The target was a toxin from Cocleimonas, and the binder was an antibody Fv.

Target sequence: MANREILLRPLAEKDLEAIYDYSYQEFGEKRAVEYIHNLNKAFIKIADNPNLGSQCNYVKSGLLSFHVISHIVFFRATKTQISIIRVLHKSMDYPRHF

Starting heavy and light chains: VH: EVQLVESGGGLVQPGGSLRLSCAASGFTSKPSRIHWVRQAPGKGLEWVGWIITILGWTDYADSVKGRFTISADTSKNTAYLQMNSLRAEDTAVYYCARLTPDEGYWGQGTLVTVSS VL: DIQMTQSPSSLSASVGDRVTITCRASQDVERFLAWYQQKPGKAPKLLIYSADNLESGVPSRFSGSGSGTDFTLTISSLQPEDFATYYCQQNWDDPRTFGQGTKVEIK

Co-folded model of the target and the binder:
Amino acid sequence: MANREILLRPLAEKDLEAIYDYSYQEFGEKRAVEYIHNLNKAFIKIADNPNLGSQCNYVKSGLLSFHVISHIVFFRATKTQISIIRVLHKSMDYPRHF
Amino acid sequence: EVQLVESGGGLVQPGGSLRLSCAASGFTSKPSRIHWVRQAPGKGLEWVGWIITILGWTDYADSVKGRFTISADTSKNTAYLQMNSLRAEDTAVYYCARLTPDEGYWGQGTLVTVSS
Amino acid sequence: DIQMTQSPSSLSASVGDRVTITCRASQDVERFLAWYQQKPGKAPKLLIYSADNLESGVPSRFSGSGSGTDFTLTISSLQPEDFATYYCQQNWDDPRTFGQGTKVEIK
């Protein structure tokens, strides 16, 4: 159980929907649900321990990242909350999306 | 054409229960987050709660917490609002809505009247 | 919760008038602000999304501006069909919150 509230920022929410839609169309519902489940597990894990994230100040100051399969979860953390900022494919040019 | 259609409203006595449905159609991508918003007669818009179906997450306004439950059937693109222990102050038109940075789709609303 | 405060709460105007409605958020919502129009007995209708993007099918006399905490909806030349209540709504944080509404009435 996460000690921090998990907040999904507007663009991260759209990122998740796009990931689900792509996975559903390419691999079917079962695979899409499993992939989202793995992302959800990652959100819970980094909410429990934000130190699992790597600093990515080259993208934006104070931003943390966490790798999940083919995607990178970009987030910020406080004592009471993590904010999921973006969930981008590992092949993307990250600074262009911030 | 994008549509959200609420159904299930009606007249119910205090302490009663009612289940509302929100059917989504015409979306290019299946919407994962659906909000429930209500409007009492002559009043402003009040957020009731939401579900993010792909994550299984829900949240509720304090005024309905413990009495209302939001669920979804993703295979039918339908969200549900189960309302229990209804009170007179729950009387309102209930809307389901898709509220994202570039979307603001609302159903036509369904009237719930809680009265003796 | 992010409090959204609209000004004015109501106004009277004539056809052809320029109308300006403001919305202030209690916290920075970046550009994640929408404007809605609502007529009696109808659902809210999206006018402007992401602060200044006009929704498809909405007349060009409607425009939005602002970012951060201060936002403005402008109707450049009020028409008879524009007499309605207008709401701002932020999409930055949960819960999504609405302004109290601005009723635009015929003078």
């Amino acid at each position: 159980m996460a000690n921090r509230e998990i907040l999904l920022r507007p663009l991260a929410e759209k990122d998740l929907e796009a990931i689900y839609d792509y996975s559903y169309q390419e691999f079917g519902e079962k695979r899409a649900v499993e992939y989202i489940h793995n992302l959800n597990k990652a959100f819970i894990k980094i909410a429990d321990n934000p130190n699992l994230g790597s600093q990515c100040n080259y993208v934006k100051s104070g931003l943390l990242s966490f790798h999940v399969i083919s995607h990178i979860v970009f987030f910020r953390a406080t004592k009471t909350q993590i904010s999921i900022i973006r969930v981008l494919h590992k092949s993307m040019d990250y600074p262009r999306h911030f | 054409e994008v549509q959200l259609v609420e159904s299930g409203g009606g007249l119910v006595q205090p302490g009663g229960s009612l289940r509302l449905s929100c059917a989504a159609s015409g979306f290019t991508s299946k919407p994962s987050r659906i909000h429930w918003v209500r409007q009492a007669p002559g009043k402003g818009l009040e957020w009731v709660g939401w579900i993010i179906t792909i994550l299984g997450w829900t949240d509720y306004a304090d005024s309905v917490k413990g009495r209302f439950t939001i669920s979804a059937d993703t295979s039918k693109n339908t969200a549900y609002l189960q309302m229990n222990s209804l009170r007179a102050e729950d009387t309102a038109v209930y809307y389901c809505a898709r509220l994202t940075p570039d979307e603001g789709y609302w159903g036509q609303g369904t009237l719930v009247t809680v009265s003796s | 919760d992010i409090q959204m405060t609209q000004s004015p709460s109501s106004l009277s105007a004539s056809v052809g008038d320029r109308v300006t409605i403001t919305c202030r958020a209690s916290q920075d919502v970046e550009r994640f602000l929408a404007w809605y129009q609502q007529k009696p007995g109808k659902a809210p209708k999206l006018l402007i999304y992401s602060a200044d993007n006009l929704e498809s099918g909405v007349p060009s006399r409607f425009s939005g501006s602002g970012s951060g905490t201060d936002f403005t909806l402008t109707i450049s030349s009020l028409q008879p069909e524009d007499f309605a209540t207008y709401y701002c709504q932020q999409n930055w944080d949960d819960p999504r919150t609405f302004g109290q509404g601005t009723k635009v009435e015929i003078k």

The site ran from a target strand (Ile6 to Leu8) through Arg9 into a helix bearing Pro10, Leu11, Glu13, Lys14, Leu16, Glu17 and Tyr20, and included a helical stretch from Val33 to Phe43. Residues are numbered sequentially along each chain, not by an antibody scheme. All structures and binding outcomes were computed, not measured.

## Candidate 1

Heavy-chain Ser32, which only grazed target Glu17, was changed to Ala. Given this change, the variant was expected to surpass the starting design in binding, and it became the running best. Ala32 grazed Glu17 too, so the contacts did not explain the gain.

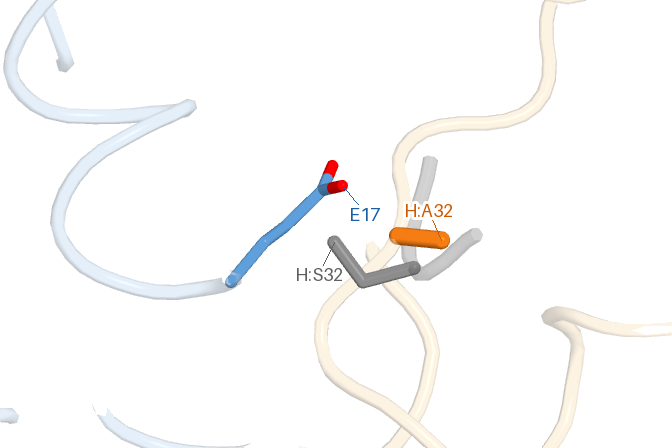
Heavy-chain Ser32 to Ala beside target Glu17, with the old side chain gray, the new one orange and target residues blue. The close-ups each come from a single predicted structure, whose polar contacts are dashed; the description keeps to bonds found in a majority of the models.

## Candidate 2

Three changes came together: heavy-chain Trp57 to His, heavy-chain Thr100 to Gln and light-chain Trp92 to Met. On the target, Trp57 had contacted Ile6, Asn40 and Phe43, Thr100 had brushed Glu13 and Lys14, and Trp92 had engaged Arg9 and Pro10.

Their predicted effect was to reduce binding sharply. Gln100 hydrogen-bonded to target Glu13 and Glu17, but His57 and Met92 made only glancing contact. Lost packing may have contributed, though no single change could be blamed.

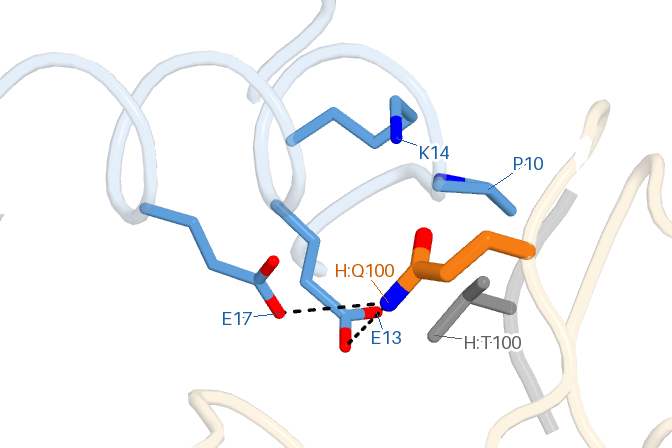
Heavy-chain Thr100 to Gln, with target Pro10, Glu13, Lys14 and Glu17.

## Candidate 3

Heavy-chain Thr100, lightly touching target Glu13 and Lys14, was changed to Arg. This sequence was predicted to bind far more loosely. Arg100 formed a salt bridge with target Glu17, but heavy-chain Pro31 lost its packing on target Leu16 and Ile36. The long side chain probably disturbed the surrounding fit by more than an ion pair could repay.

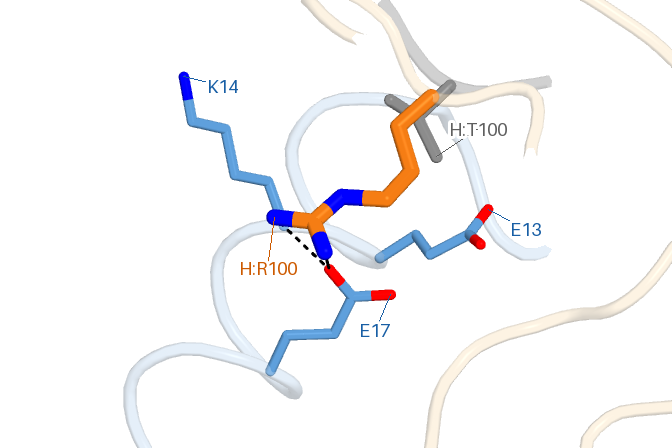
Heavy-chain Thr100 to Arg, with target Glu13, Lys14 and Glu17.

## Candidate 4

The changes were heavy-chain Arg98 to Lys, heavy-chain Pro101 to Tyr and light-chain Phe32 to Trp. Arg98 had paired with target Glu17 while lying near the like-charged Lys14. Pro101 had rested on target Pro10 and Lys14, and Phe32 on Pro10 and Leu11.

The changes rendered the binder more potent in the prediction, and all three joined Ala32 in the running best. Lys98 kept the salt bridge without crowding Lys14, Tyr101 added Leu11 to its contacts, and Trp32 still covered Pro10 and Leu11. Less repulsion or fuller hydrophobic burial could have helped, but the contributions were not separated.

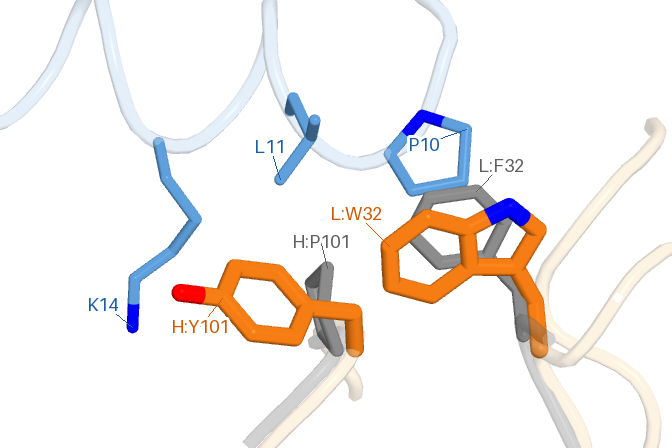
Heavy-chain Pro101 to Tyr and light-chain Phe32 to Trp, with target Pro10, Leu11 and Lys14.

## Candidate 5

Heavy-chain Trp57 was changed to Ile. Its ring had lain against target Ile6, Leu8, Asn40 and Phe43, hydrogen-bonding to Asn40. Versus the running best, the variant was predicted to bind about equally well, and it was not kept. Ile57 scarcely reached Asn40, but new heavy-chain contacts, from Thr28 to target Asp21 and from Ile54 and Leu55 to target His37, may have compensated.

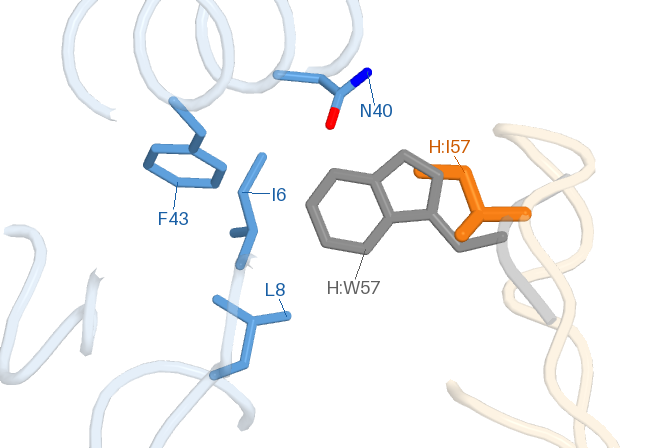
Heavy-chain Trp57 to Ile, with target Ile6, Leu8, Asn40 and Phe43.

## Candidate 6

Heavy-chain Ser29, which skimmed target Tyr20, was changed to His. The variant was expected roughly to equal the running best, which stayed in place. His29 packed against target Tyr20 and Tyr24 and made a backbone hydrogen bond with Tyr20. Such contacts, at the rim of the site, apparently added little.

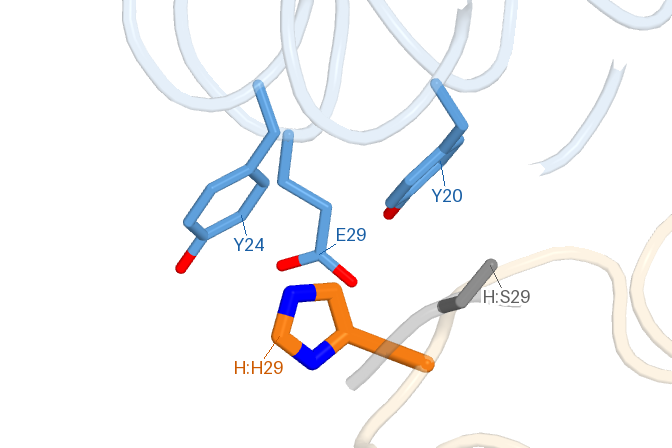
Heavy-chain Ser29 to His, with target Tyr20, Tyr24 and Glu29 and the old binder laid onto the new pose.

## Candidate 7

The heavy chain received Ser29 to Gly, Ala32 to His and Ile54 to Val. Ser29 and Ala32 had grazed target Tyr20 and Glu17, respectively, while Ile54 had packed against Tyr20 and Val33. The net predicted effect was to leave binding much as it was, and none was retained. All three new residues touched the target only lightly, suggesting that close packing here was not essential.

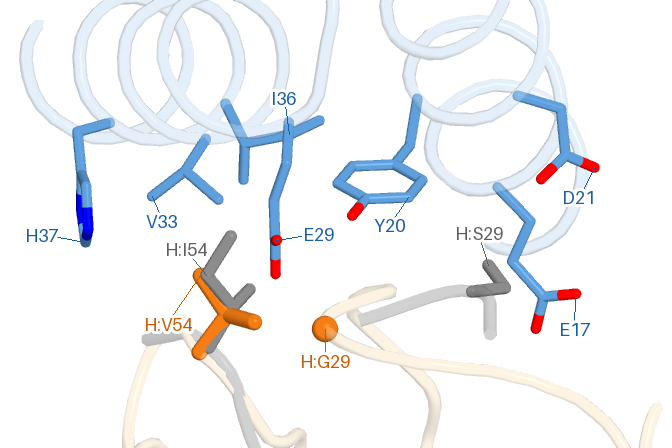
Heavy-chain Ile54 to Val and Ser29 to Gly, with target residues including Tyr20, Val33, Ile36 and His37.

## Candidate 8

This candidate combined heavy-chain Pro31 to Ser with light-chain Asp94 to Phe and Arg96 to His. Pro31 had sat against target Leu16 and Tyr20, Asp94 had touched Leu7, and Arg96 had formed a salt bridge with Glu13.

The sequence was predicted to bind more loosely. Ser31 retained only Tyr20, Phe94 made slight contact, and the mostly neutral His96 lost the salt bridge. Heavy-chain Trp57 also let go of target Asn40. Any of these losses might have mattered.

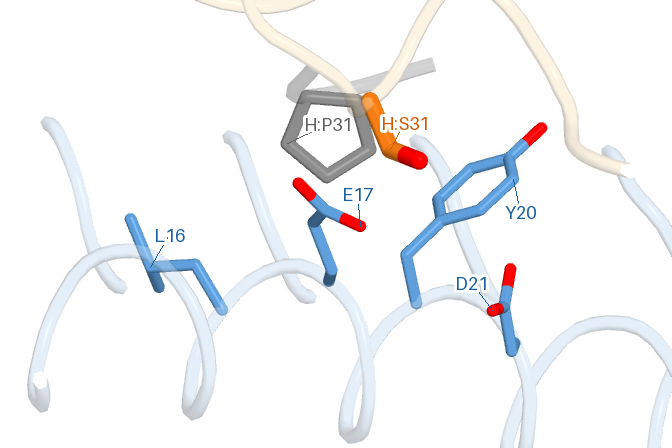
Heavy-chain Pro31 to Ser, with target Leu16, Glu17, Tyr20 and Asp21.

## Candidate 9

Heavy-chain Ser29 to Arg accompanied light-chain Trp32 to Tyr and Asp93 to Phe. Ser29 had skimmed target Tyr20, Trp32 had covered Pro10 and Leu11, and Asp93 had paired with Arg9.

These changes left the binder about as potent in the prediction, and the running best stood. Arg29 gained a salt bridge to target Glu29, while Tyr32 lost Leu11 and Phe93 gave up the ion pair. Gains and losses may have cancelled, or all may have been small.

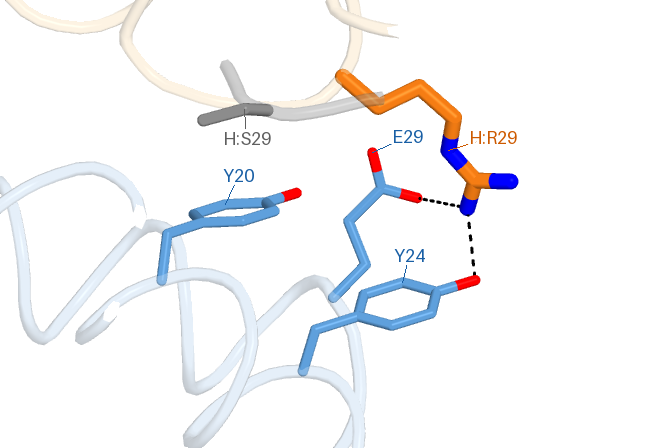
Heavy-chain Ser29 to Arg, with target Tyr20, Tyr24 and Glu29 and the old binder laid onto the new pose.

## Candidate 10

Heavy-chain Ser29, at the edge of target Tyr20, was changed to Asp. Versus the running best, it was predicted to bind about equally well and was set aside. Asp29 made a backbone hydrogen bond with Tyr20. With either charge accepted, the position seemed largely indifferent to its side chain.

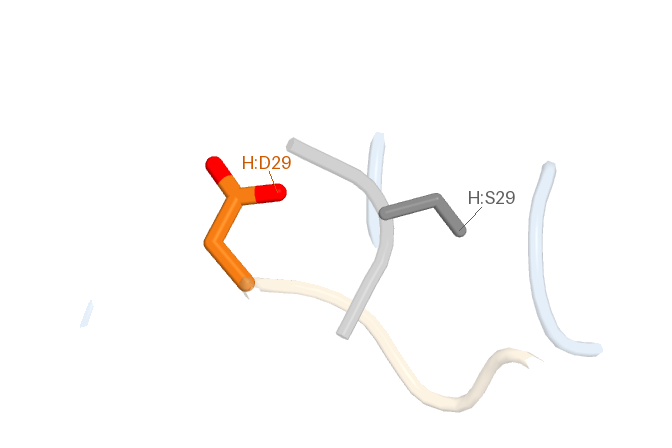
Heavy-chain Ser29 to Asp, with the old binder laid onto the new pose and no target residue close enough to draw.

## Candidate 11

The heavy chain received Arg33 to Tyr, Thr100 to Asp and Tyr101 to Leu. Arg33 had formed a salt bridge with target Glu13, Thr100 had packed on Lys14, and Tyr101 had covered Pro10, Leu11 and Lys14.

Given these changes, the variant was expected to fall far short of the running best. Leu101 kept the same partners, but Tyr33 offered only packing, and Asp100 lay near target Glu13 and Glu17. Removing a positive charge and adding a negative one beside these glutamates probably created repulsion.

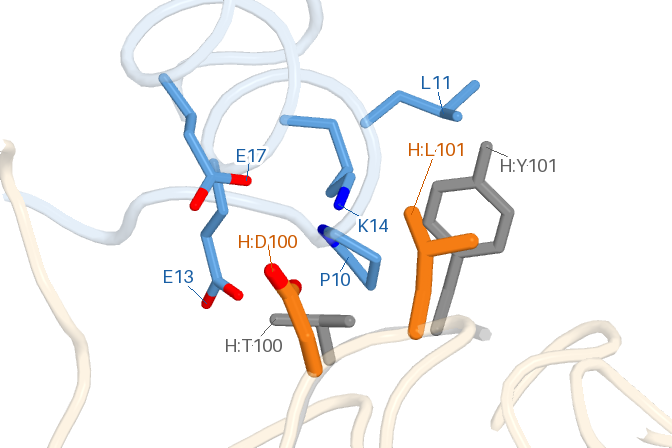
Heavy-chain Tyr101 to Leu and Thr100 to Asp, with target Pro10, Leu11, Glu13, Lys14 and Glu17.

## Candidate 12

Heavy-chain Tyr101, lying across target Pro10, Leu11 and Lys14, was changed to Val. The predicted effect was to leave binding about as it was, and Tyr stayed. Val101 held Pro10 and Lys14 without reaching Leu11, so that extra contact was probably a minor contributor.

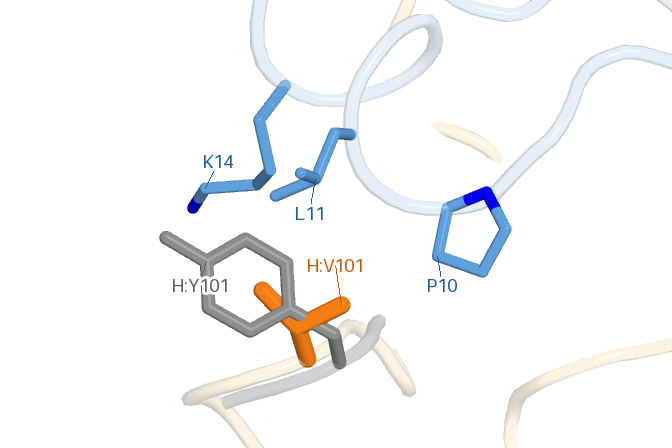
Heavy-chain Tyr101 to Val, with target Pro10, Leu11 and Lys14.

## Candidate 13

Heavy-chain Arg33, which packed against and paired with target Glu13, was changed to Tyr alone. The sequence was predicted to bind more loosely. Tyr33 packed against target Glu13 and Glu17 and hydrogen-bonded to the Glu13 backbone, but a neutral ring apparently could not replace the charge. The loss was smaller than in candidate 11, implicating the other changes there too.

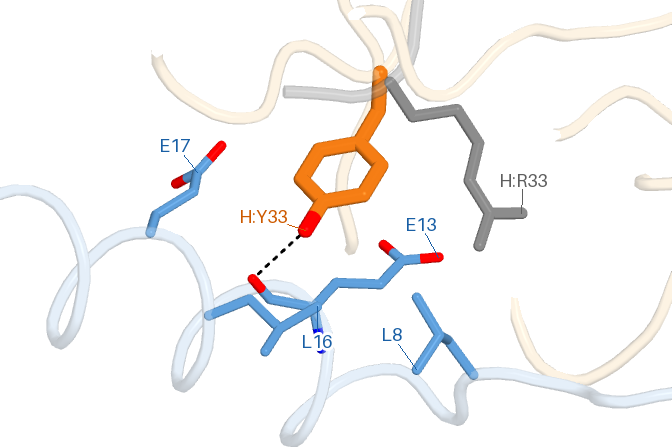
Heavy-chain Arg33 to Tyr, with target Leu8, Glu13, Leu16 and Glu17.

## Candidate 14

Light-chain Trp92 was changed to Asp. It had packed on target Arg9 and Pro10 and made a backbone hydrogen bond with Arg9. The change rendered the binder neither clearly more nor less potent in the prediction, and it was not adopted. Asp92 kept that bond and formed a salt bridge with Arg9, while light-chain Asp93 lost its own. The acids seemed simply to trade roles.

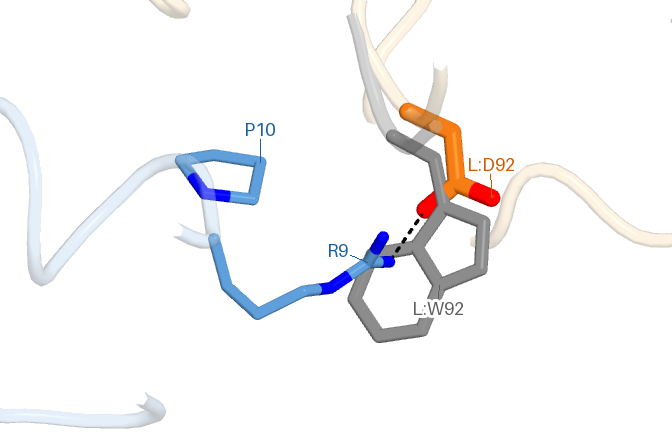
Light-chain Trp92 to Asp, with target Arg9 and Pro10.

## Candidate 15

The changes were heavy-chain Arg33 to Asn, heavy-chain Ile54 to Phe and light-chain Trp32 to Tyr. On the target, Arg33 had paired with Glu13, Ile54 had contacted Tyr20 and Val33, and Trp32 had covered Pro10 and Leu11.

Versus the running best, the variant was predicted to bind worse. Asn33 hydrogen-bonded to Glu13, and Tyr32 lost Leu11. Phe54 lay against target Leu16, Glu17 and Tyr20, perhaps displacing heavy-chain Pro31, which lost its packing. The missing charge at position 33 was again a likely factor.

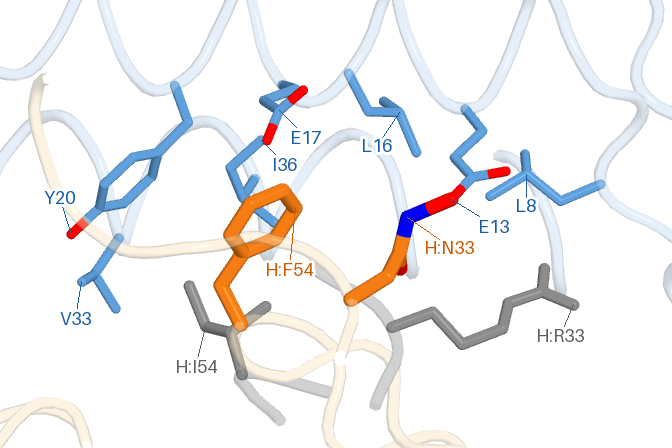
Heavy-chain Ile54 to Phe and Arg33 to Asn, with target residues including Glu13, Leu16, Glu17 and Tyr20.

## Candidate 16

Heavy-chain Asp102, which formed a salt bridge with target Lys14, was changed to Glu. The variant was expected roughly to equal the running best and was not kept. Glu102 hardly touched Lys14, but heavy-chain Glu103 also paired with that lysine, perhaps making the lost bridge dispensable.

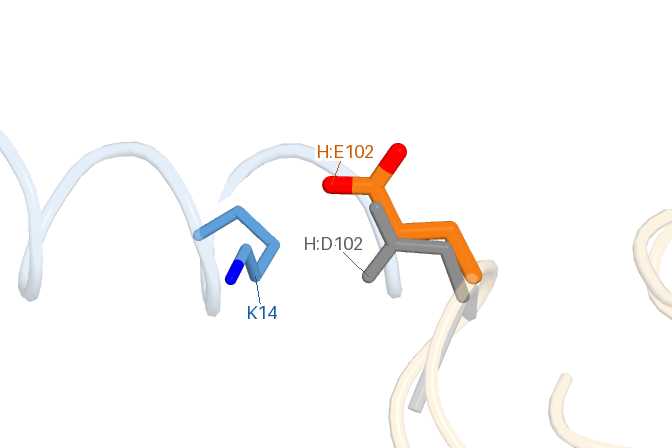
Heavy-chain Asp102 to Glu, with target Lys14.

## The final design and its target

The overall best was candidate 4, predicted to bind far better than the start. It carried heavy-chain Ser32 to Ala, Arg98 to Lys and Pro101 to Tyr, and light-chain Phe32 to Trp.

Final heavy and light chains: VH: EVQLVESGGGLVQPGGSLRLSCAASGFTSKPARIHWVRQAPGKGLEWVGWIITILGWTDYADSVKGRFTISADTSKNTAYLQMNSLRAEDTAVYYCAKLTYDEGYWGQGTLVTVSS VL: DIQMTQSPSSLSASVGDRVTITCRASQDVERWLAWYQQKPGKAPKLLIYSADNLESGVPSRFSGSGSGTDFTLTISSLQPEDFATYYCQQNWDDPRTFGQGTKVEIK

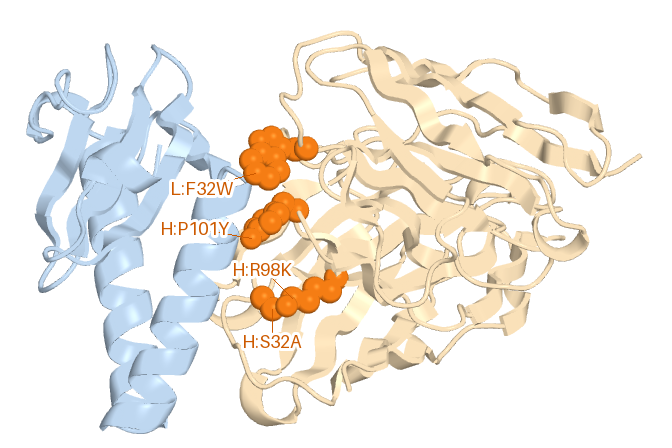
The final complex, with the target pale blue, the binder pale orange and side chains differing from the start as orange spheres.

The predictions favored positive charges facing target Glu13 and Glu17, supplied by heavy-chain Arg33 and Lys98 and light-chain Arg96. The evidence was clearest for Arg33. They also favored small residues at two heavy-chain sites: Ala over Ser at 32, and Thr at 100, where every candidate carrying Gln, Arg or Asp fared far worse.

Elsewhere the predictions allowed more freedom. Target Pro10 and Leu11 were covered by heavy-chain 101 and light-chain 32, where nonpolar or aromatic side chains suited, while target Arg9 and Lys14 were met by binder acids that could be varied. Heavy-chain Pro31, Ile54 and Trp57 covered hydrophobic surface from target Leu16 and Tyr20 to Phe43, although Ile could replace Trp57. Heavy-chain 29 accepted everything tried. The changes to avoid were those that removed a positive partner from target Glu13 or put bulk or negative charge at heavy-chain 100, even when they brought new contacts.